Interviewer: The target is a DUF2288 domain-containing protein from a Cellvibrionales bacterium, with this sequence: MNDNMLDNIYEQTSKIAWRELARFFAGGKVLLVDNSLNLVEVAAAVSSDSTKVVSQWVGANQLAAVSDEQALDWHQKDEHLWAVVTAPWVLVQLIKKQ

The starting antibody Fv, numbered sequentially along each chain, is: VH: QVQLQESGAELVRPGASVKLSCKASGYDFLVYFHNWVKQRPGQGLEWIGNIYAVDAETNYNQKFKDKATLTVDKSSNTAYIQLSSPTSEDSAVYYCTRGTQRTRYWGQGTTLTVSA VL: DIQLTQSPALMSASPGEKVTMTCSASSSRSIMYWYQQKPRSSPKPWIYLALQSQSGVPARFSGSGSGTSYSLTISSMEAEDAATYYCQQQVDSKITFGGGTKLELK

Predicted starting complex, target first:
Amino acid sequence: MNDNMLDNIYEQTSKIAWRELARFFAGGKVLLVDNSLNLVEVAAAVSSDSTKVVSQWVGANQLAAVSDEQALDWHQKDEHLWAVVTAPWVLVQLIKKQ
Amino acid sequence: QVQLQESGAELVRPGASVKLSCKASGYDFLVYFHNWVKQRPGQGLEWIGNIYAVDAETNYNQKFKDKATLTVDKSSNTAYIQLSSPTSEDSAVYYCTRGTQRTRYWGQGTTLTVSA
Amino acid sequence: DIQLTQSPALMSASPGEKVTMTCSASSSRSIMYWYQQKPRSSPKPWIYLALQSQSGVPARFSGSGSGTSYSLTISSMEAEDAATYYCQQQVDSKITFGGGTKLELK
Repeated sequence: MNDNMLDNIYEQTSKIAWRELARFFAGGKVLLVDNSLNLVEVAAAVSSDSTKVVSQWVGANQLAAVSDEQALDWHQKDEHLWAVVTAPWVLVQLIKKQ
Repeated sequence: QVQLQESGAELVRPGASVKLSCKASGYDFLVYFHNWVKQRPGQGLEWIGNIYAVDAETNYNQKFKDKATLTVDKSSNTAYIQLSSPTSEDSAVYYCTRGTQRTRYWGQGTTLTVSA
Repeated sequence: DIQLTQSPALMSASPGEKVTMTCSASSSRSIMYWYQQKPRSSPKPWIYLALQSQSGVPARFSGSGSGTSYSLTISSMEAEDAATYYCQQQVDSKITFGGGTKLELK
């Protein structure tokens, strides 16, 4: 994984309202990244199909599906998340509260 | 609880248009794409297409784009598939389904028989 | 367009036998899902995100693989496991299913 890929992914990472992601969730394209992980590094690994580390994250629930209950809660609270597109996926991560 | 209730079995003559329905309950119909899947007797699953109720956006398997028309009725939380000019090749079970990366819910299937 | 090739199309196993079936994708751009289907029933979600079991799936089932090569393994065959198993991927809002592996009890 080279520095240009990481820089490009970092520049494509944005804060967005969950409601703006409704269509991606509806299409089954959203994955939740646990706050213990670096979102940009996860996006790079998913984009490059780095299968061992991705499998480890899924097995540890650090990269997970968004549940119906989470999606409803985020919609009702007008939640905002970090998001990055790594086609065909949209990776999201909760923003830490201050 | 999530439910997808499909319409009952249909027996139609060749060429007679048919419309199958899938009534959703237990969730917000607008939040998900709804998909249709065909399965002929003794054969595998074929994805036909999907539809998003908010704006009726559709995506079709190229194989079915001239055969199937997907629509929704938002007021009744119902998805529809209309099959044009049915032939014996269209005799199959038709499933409606909705899913995320976490899981997928399937209707019970509707058996369509196109008589000779 | 994604093509999914499942192997074998048909297999038999005796109770207690280890069973492995495979699904090969023509593209590495997606993660694999698995479904179990018994006759006259709709498919049931079985494995999601390549390796995670759905609720109620017996612990003897496991998924593995990455990229273009995925497997579903039953560590010890039981009679109730006789079914057809389908792999599935989704790319660009389109869904593709494998042709299925029919598993029979020997």

Designer: Every structure and binding effect here is computed rather than measured.

Interviewer: The first trial is light Q90M, in CDR-L3, where glutamine hydrogen-bonds to the backbone of target Gly27. What is the consequence for binding?

Designer: Predicted binding is greatly reduced, so the starting design stays. The variant has no reliable pose, but methionine probably suffers because it cannot replace that hydrogen bond.

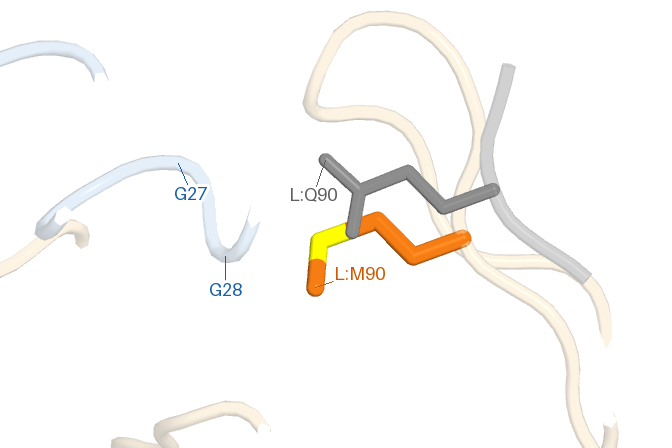
Light Q90M near target Gly27 and Gly28, with the old side chain gray, the new one orange and target residues blue. Dashes in these pictures mark polar contacts in a single prediction; the text counts only contacts that most of the models share.

Interviewer: In CDR-L1, light Ser28 grazes target Asp49, and light Ser30 grazes target Trp89. Is light S28Q+S30P a poorer binder?

Designer: Yes, it is predicted to be poorer, and it is dropped. No trustworthy pose emerges. Proline may constrain the loop awkwardly, but the two mutations cannot be judged separately.

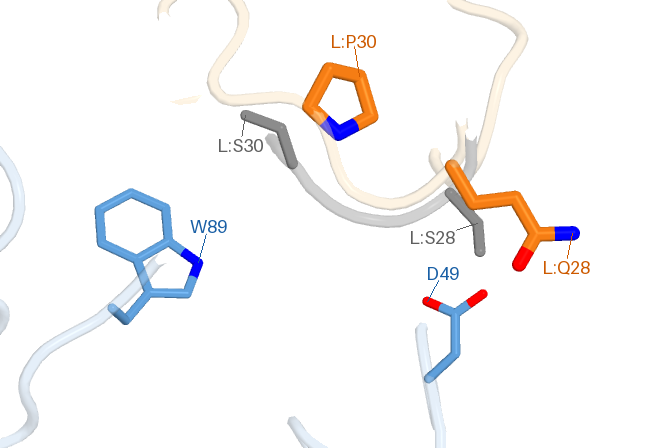
Light S28Q+S30P with target Asp49 and Trp89.

Interviewer: Light Gln52, in CDR-L2, rests against target Val58 and hydrogen-bonds to its backbone. Does light Q52Y make a better binder?

Designer: No, a far worse one by prediction, so glutamine stays. The pose is uncertain, though a rigid ring may fit this helix end less well than a flexible polar chain.

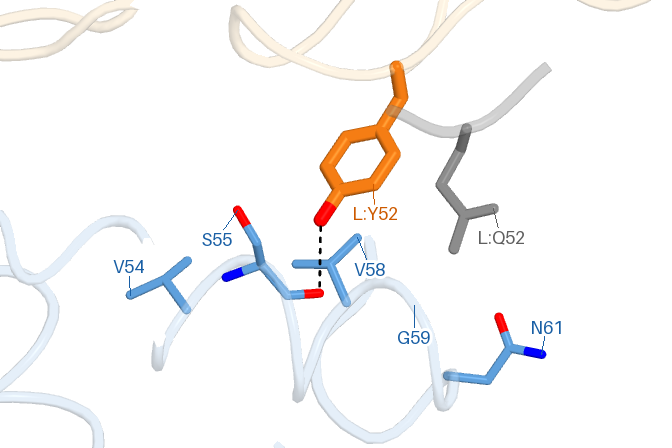
Light Q52Y with target Val54, Ser55, Val58, Gly59 and Asn61.

Interviewer: How does light Q52K, replacing that same glutamine against target Val58, fare?

Designer: It is predicted to fare better and becomes the best design so far. Lysine keeps the packing and backbone hydrogen bond at target Val58 and adds a hydrogen bond to target Asn61. Its long, flexible chain probably lets it lie along the valine while reaching a new polar partner.

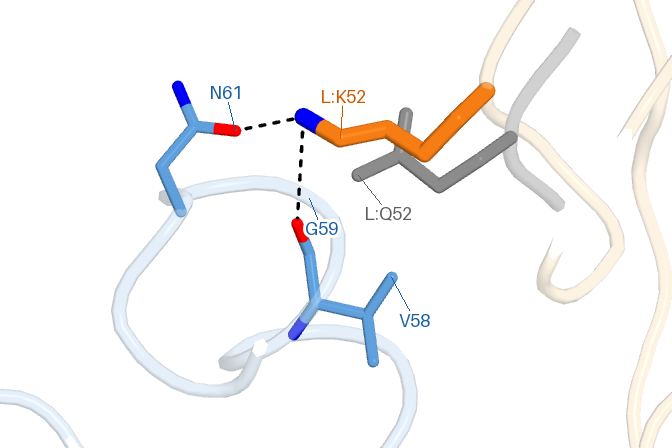
Light Q52K with target Val58, Gly59 and Asn61.

Interviewer: Heavy Tyr32, in CDR-H1, contacts target Phe25 and Asp68, hydrogen-bonding to the latter. Would heavy Y32W hurt the grip?

Designer: Yes, modelled binding weakens greatly, so tyrosine stays. Tryptophan touches target Phe25, Ala26 and Asp68 without the hydrogen bond. Light Tyr48 gains contact with target Ala65, but heavy Val31 loses target Phe25 and heavy Tyr52 loses target Ala26. The larger ring seems to displace its neighbours.

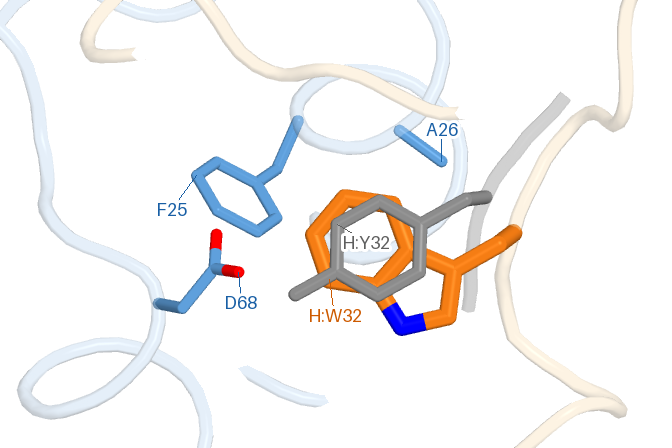
Heavy Y32W with target Phe25, Ala26 and Asp68.

Interviewer: Heavy Gly99, in CDR-H3, only brushes target Ala26. Summarise the effect of heavy G99D.

Designer: Much weaker predicted binding, and it is discarded. Aspartate still only brushes target Ala26, while heavy Arg102 loses contact with target Ala65. The loop may need glycine's flexibility, or may tolerate an unpaired charge poorly.

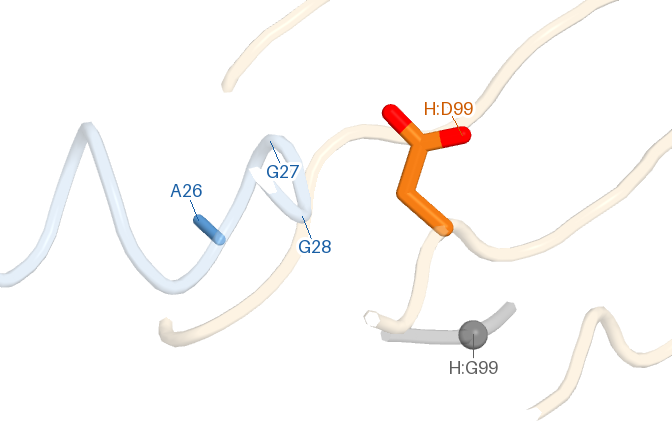
Heavy G99D with target Ala26, Gly27 and Gly28.

Interviewer: Light Tyr48, in the framework, makes slight contact with target Ala65. Is light Y48I a poorer binder than the best design so far?

Designer: Yes, far poorer in the prediction, so it is set aside. There is no dependable pose, and such a slight contact doesn't explain the loss. The ring may support the neighbouring loops.

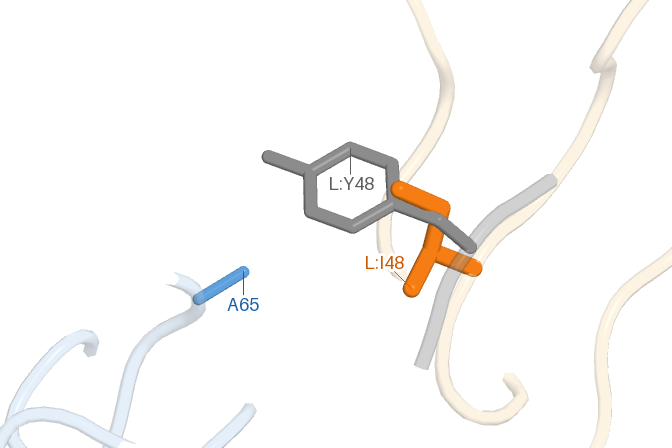
Light Y48I near target Ala65, with the variant laid onto the earlier design's pose.

Interviewer: Does heavy Y32R, replacing the tyrosine against target Phe25 and Asp68, improve the binder?

Designer: No, it is predicted to be much worse and is not kept. Arginine could in principle pair with target Asp68, but no convincing pose appears. Heavy Arg98 already forms a salt bridge there, so another long, positive side chain may crowd the site.

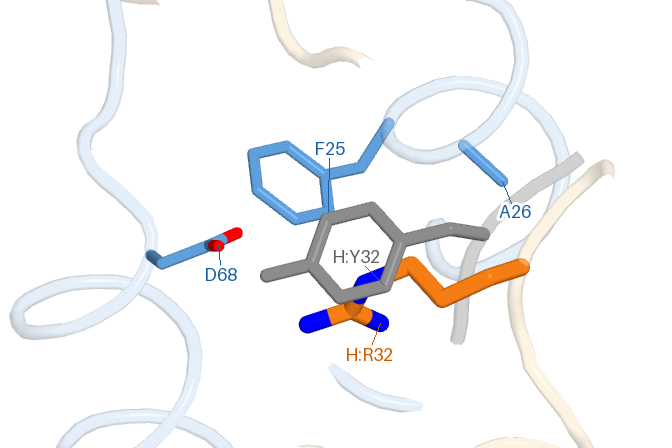
Heavy Y32R with target Phe25, Ala26 and Asp68.

Interviewer: In the best design so far, neither light Ser30 nor light Val91, in CDR-L3, touches the target consistently. How does light S30T+V91D fare?

Designer: Better, by prediction, and both mutations carry forward. Light Thr30 settles against target Val54, while light Asp91 makes no lasting contact. Light Asp92 gains a salt bridge to target Lys29, and heavy Phe33 gains a backbone-to-backbone hydrogen bond with target Ala26. Extra packing and a repositioned loop could both contribute.

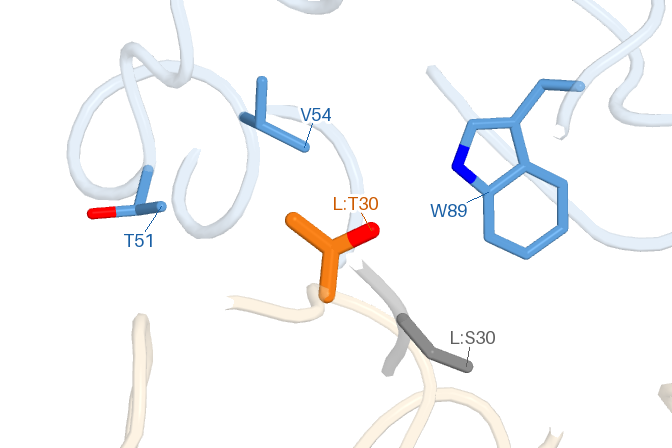
Light S30T with target Thr51, Val54 and Trp89, with the old binder laid onto the new pose.

Interviewer: Heavy Val31, in CDR-H1, leans on target Phe25. Heavy Gln101, in CDR-H3, touches target Gly28 and Leu31 and hydrogen-bonds to the backbone of target Gly28 and Val30. Would heavy V31S+Q101N hurt binding?

Designer: No, it is expected to improve it, and this becomes the best design so far. Heavy Ser31 only skims target Phe25 and Ala26. Heavy Asn101 keeps the backbone hydrogen bonds and trades target Leu31 for Ala65, while heavy Phe33 loses its backbone bond. The shorter amide may fit more snugly, but the contacts don't clearly explain the gain, and neither mutation is isolated.

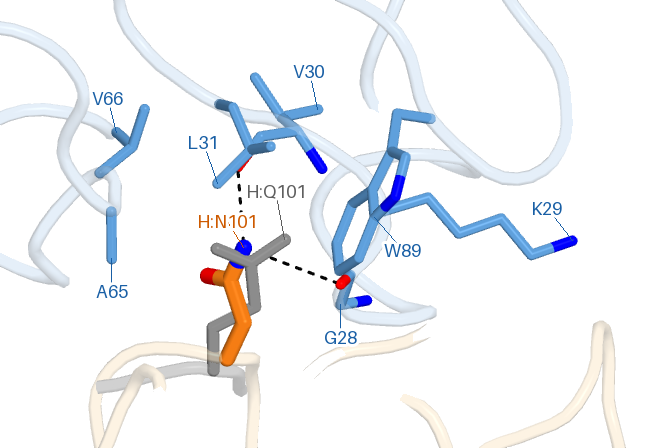
Heavy Q101N with target Gly28, Lys29, Val30, Leu31, Ala65, Val66 and Trp89.

Interviewer: Light Ile31, in CDR-L1, sits against target Trp89. What does light I31F do to binding?

Designer: It enhances predicted binding and is kept. Phenylalanine retains target Trp89 and also reaches target Leu31, Val54 and Val58. Its ring probably covers a hydrophobic patch that isoleucine only partly reaches.

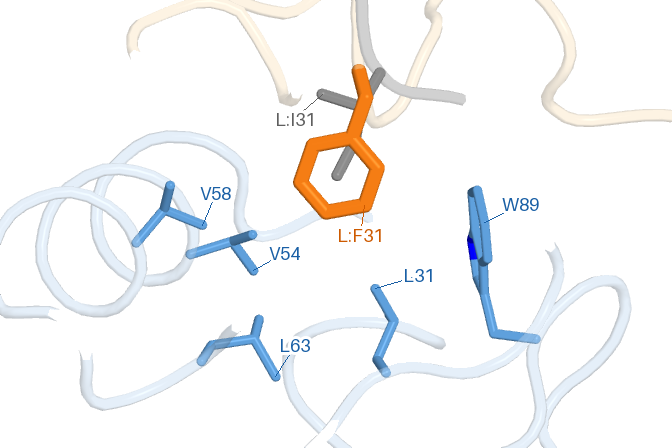
Light I31F with target Leu31, Val54, Val58, Leu63 and Trp89.

Interviewer: Heavy Tyr32 still contacts target Phe25 and hydrogen-bonds to target Asp68. Is heavy Y32N a poorer binder?

Designer: No, it is predicted to be about equivalent, so tyrosine stays. Asparagine just grazes target Ala26, and heavy Arg102 gains target Ser67. Heavy Tyr52 loses target Ala26, heavy Asn101 loses target Ala65, and light Ser66 loses its hydrogen bond to target Thr51. Tyrosine's contacts seem dispensable in this design.

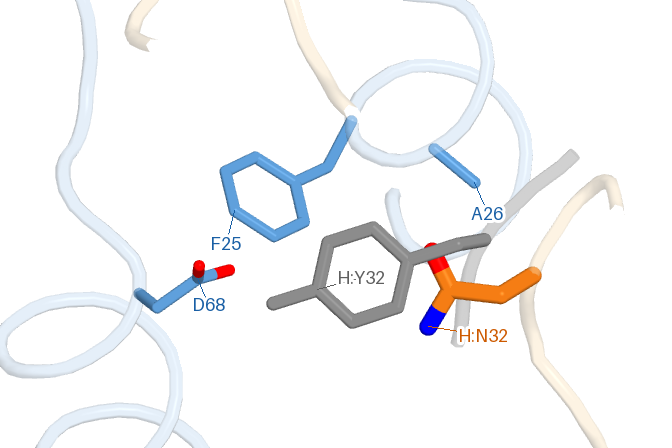
Heavy Y32N with target Phe25, Ala26 and Asp68.

Interviewer: Light Asp91 now touches target Trp89 and makes a backbone hydrogen bond with target Lys29. Does light D91G make a better binder?

Designer: No, the prediction is little different, and aspartate remains. Glycine has no persistent target contact, which suggests that neither the acidic side chain nor those contacts are essential here.

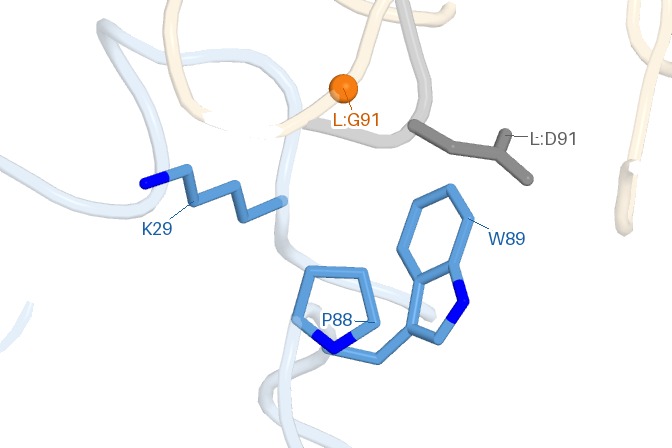
Light D91G with target Lys29, Pro88 and Trp89.

Interviewer: How does heavy Y32I, again removing the tyrosine from target Phe25 and Asp68, compare with the best design so far?

Designer: It is predicted to fare about equally and is not adopted. Isoleucine hardly reaches target Ala26. Heavy Tyr52 again loses that alanine, and light Ser66 its bond to target Thr51. Smaller residues seem easier to accommodate here than tryptophan or arginine, although those were tried in an earlier design.

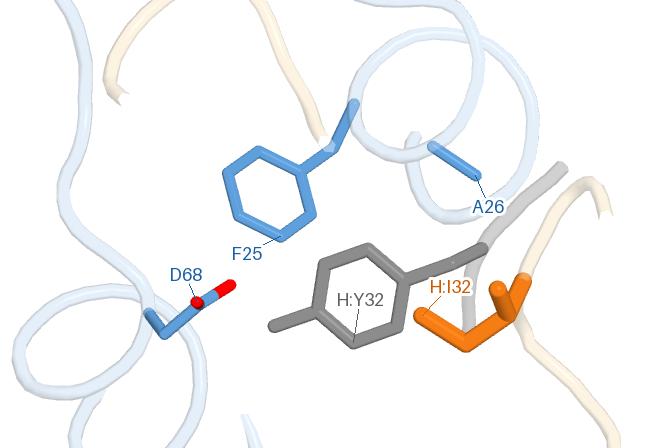
Heavy Y32I with target Phe25, Ala26 and Asp68.

Interviewer: Heavy Tyr52, in CDR-H2, lies against target Arg23 and Ala26. Would heavy Y52L weaken the grip?

Designer: No, computed binding holds roughly steady, and tyrosine is retained. Leucine keeps only target Arg23, so nonpolar contact with that side chain may be enough.

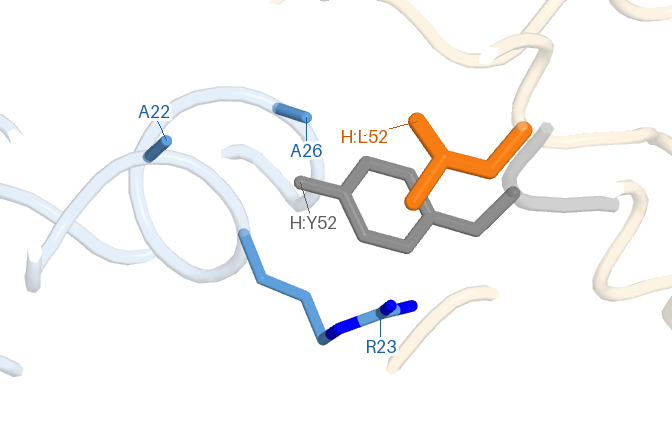
Heavy Y52L with target Ala22, Arg23 and Ala26.

Interviewer: Heavy Asn101 hydrogen-bonds to the backbone of target Gly28 and Val30 and touches target Gly28 and Ala65. Light Phe31 covers target Leu31, Val54, Val58 and Trp89. Summarise the effect of heavy N101V + light F31Y.

Designer: Reduced predicted binding, so neither is kept. Valine touches target Gly28, Leu31 and Ala65 but loses the hydrogen bonds, and tyrosine keeps only target Val54 and Trp89. Light Leu49 shifts from target Ala64 and Ala65 to Leu31, while heavy Phe33 regains its backbone bond. Losing the amide or bringing a hydroxyl into a greasy patch could each be responsible.

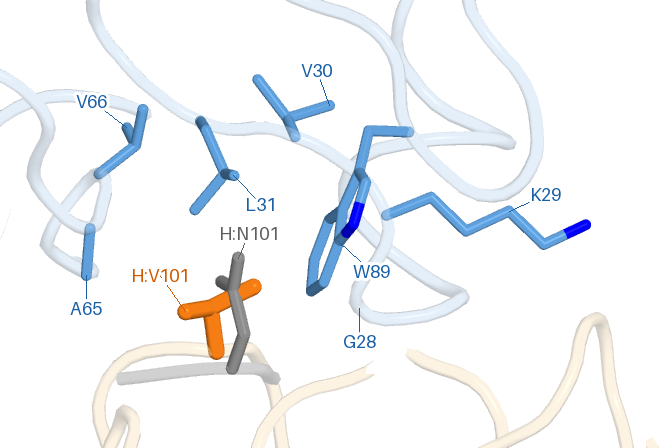
Heavy N101V with target Gly28, Lys29, Val30, Leu31, Ala65, Val66 and Trp89.

Interviewer: Which design is best overall?

Designer: The one with heavy V31S+Q101N and light S30T+I31F+Q52K+V91D. It has a confident modelled interface and is predicted to bind far better than the start: VH: QVQLQESGAELVRPGASVKLSCKASGYDFLSYFHNWVKQRPGQGLEWIGNIYAVDAETNYNQKFKDKATLTVDKSSNTAYIQLSSPTSEDSAVYYCTRGTNRTRYWGQGTTLTVSA VL: DIQLTQSPALMSASPGEKVTMTCSASSSRTFMYWYQQKPRSSPKPWIYLALKSQSGVPARFSGSGSGTSYSLTISSMEAEDAATYYCQQQDDSKITFGGGTKLELK

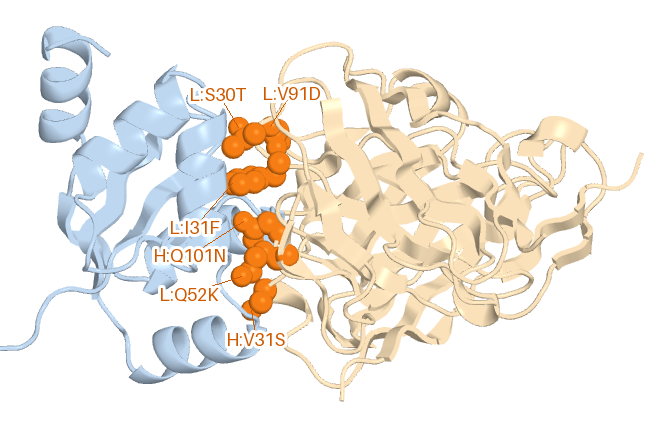
The final complex, with the target pale blue, the binder pale orange and side chains that differ from the start as orange spheres.

Interviewer: What does this target want from a binder?

Designer: The predictions favor phenylalanine at light 31, covering target Leu31, Val54, Val58 and Trp89, and a flexible hydrogen-bond donor such as lysine at light 52, reaching target Val58 and Asn61. They also appear to favor an amide at heavy 101 for the backbone of target Gly28 and Val30, though that position changes only in paired mutations.

The modelled interface also uses light Leu49 and Leu51 around target Val58, and salt bridges from heavy Asp55 and Glu57 to target Arg23 and from heavy Arg98 to target Asp68, all untested by mutation.

The predictions favor keeping light Gln90, light Tyr48 and heavy Gly99, while heavy 32, heavy 52 and light 91 tolerate the smaller residues tried. They argue against tryptophan or arginine at heavy 32, tyrosine at light 52, and the combinations light S28Q+S30P and heavy N101V + light F31Y.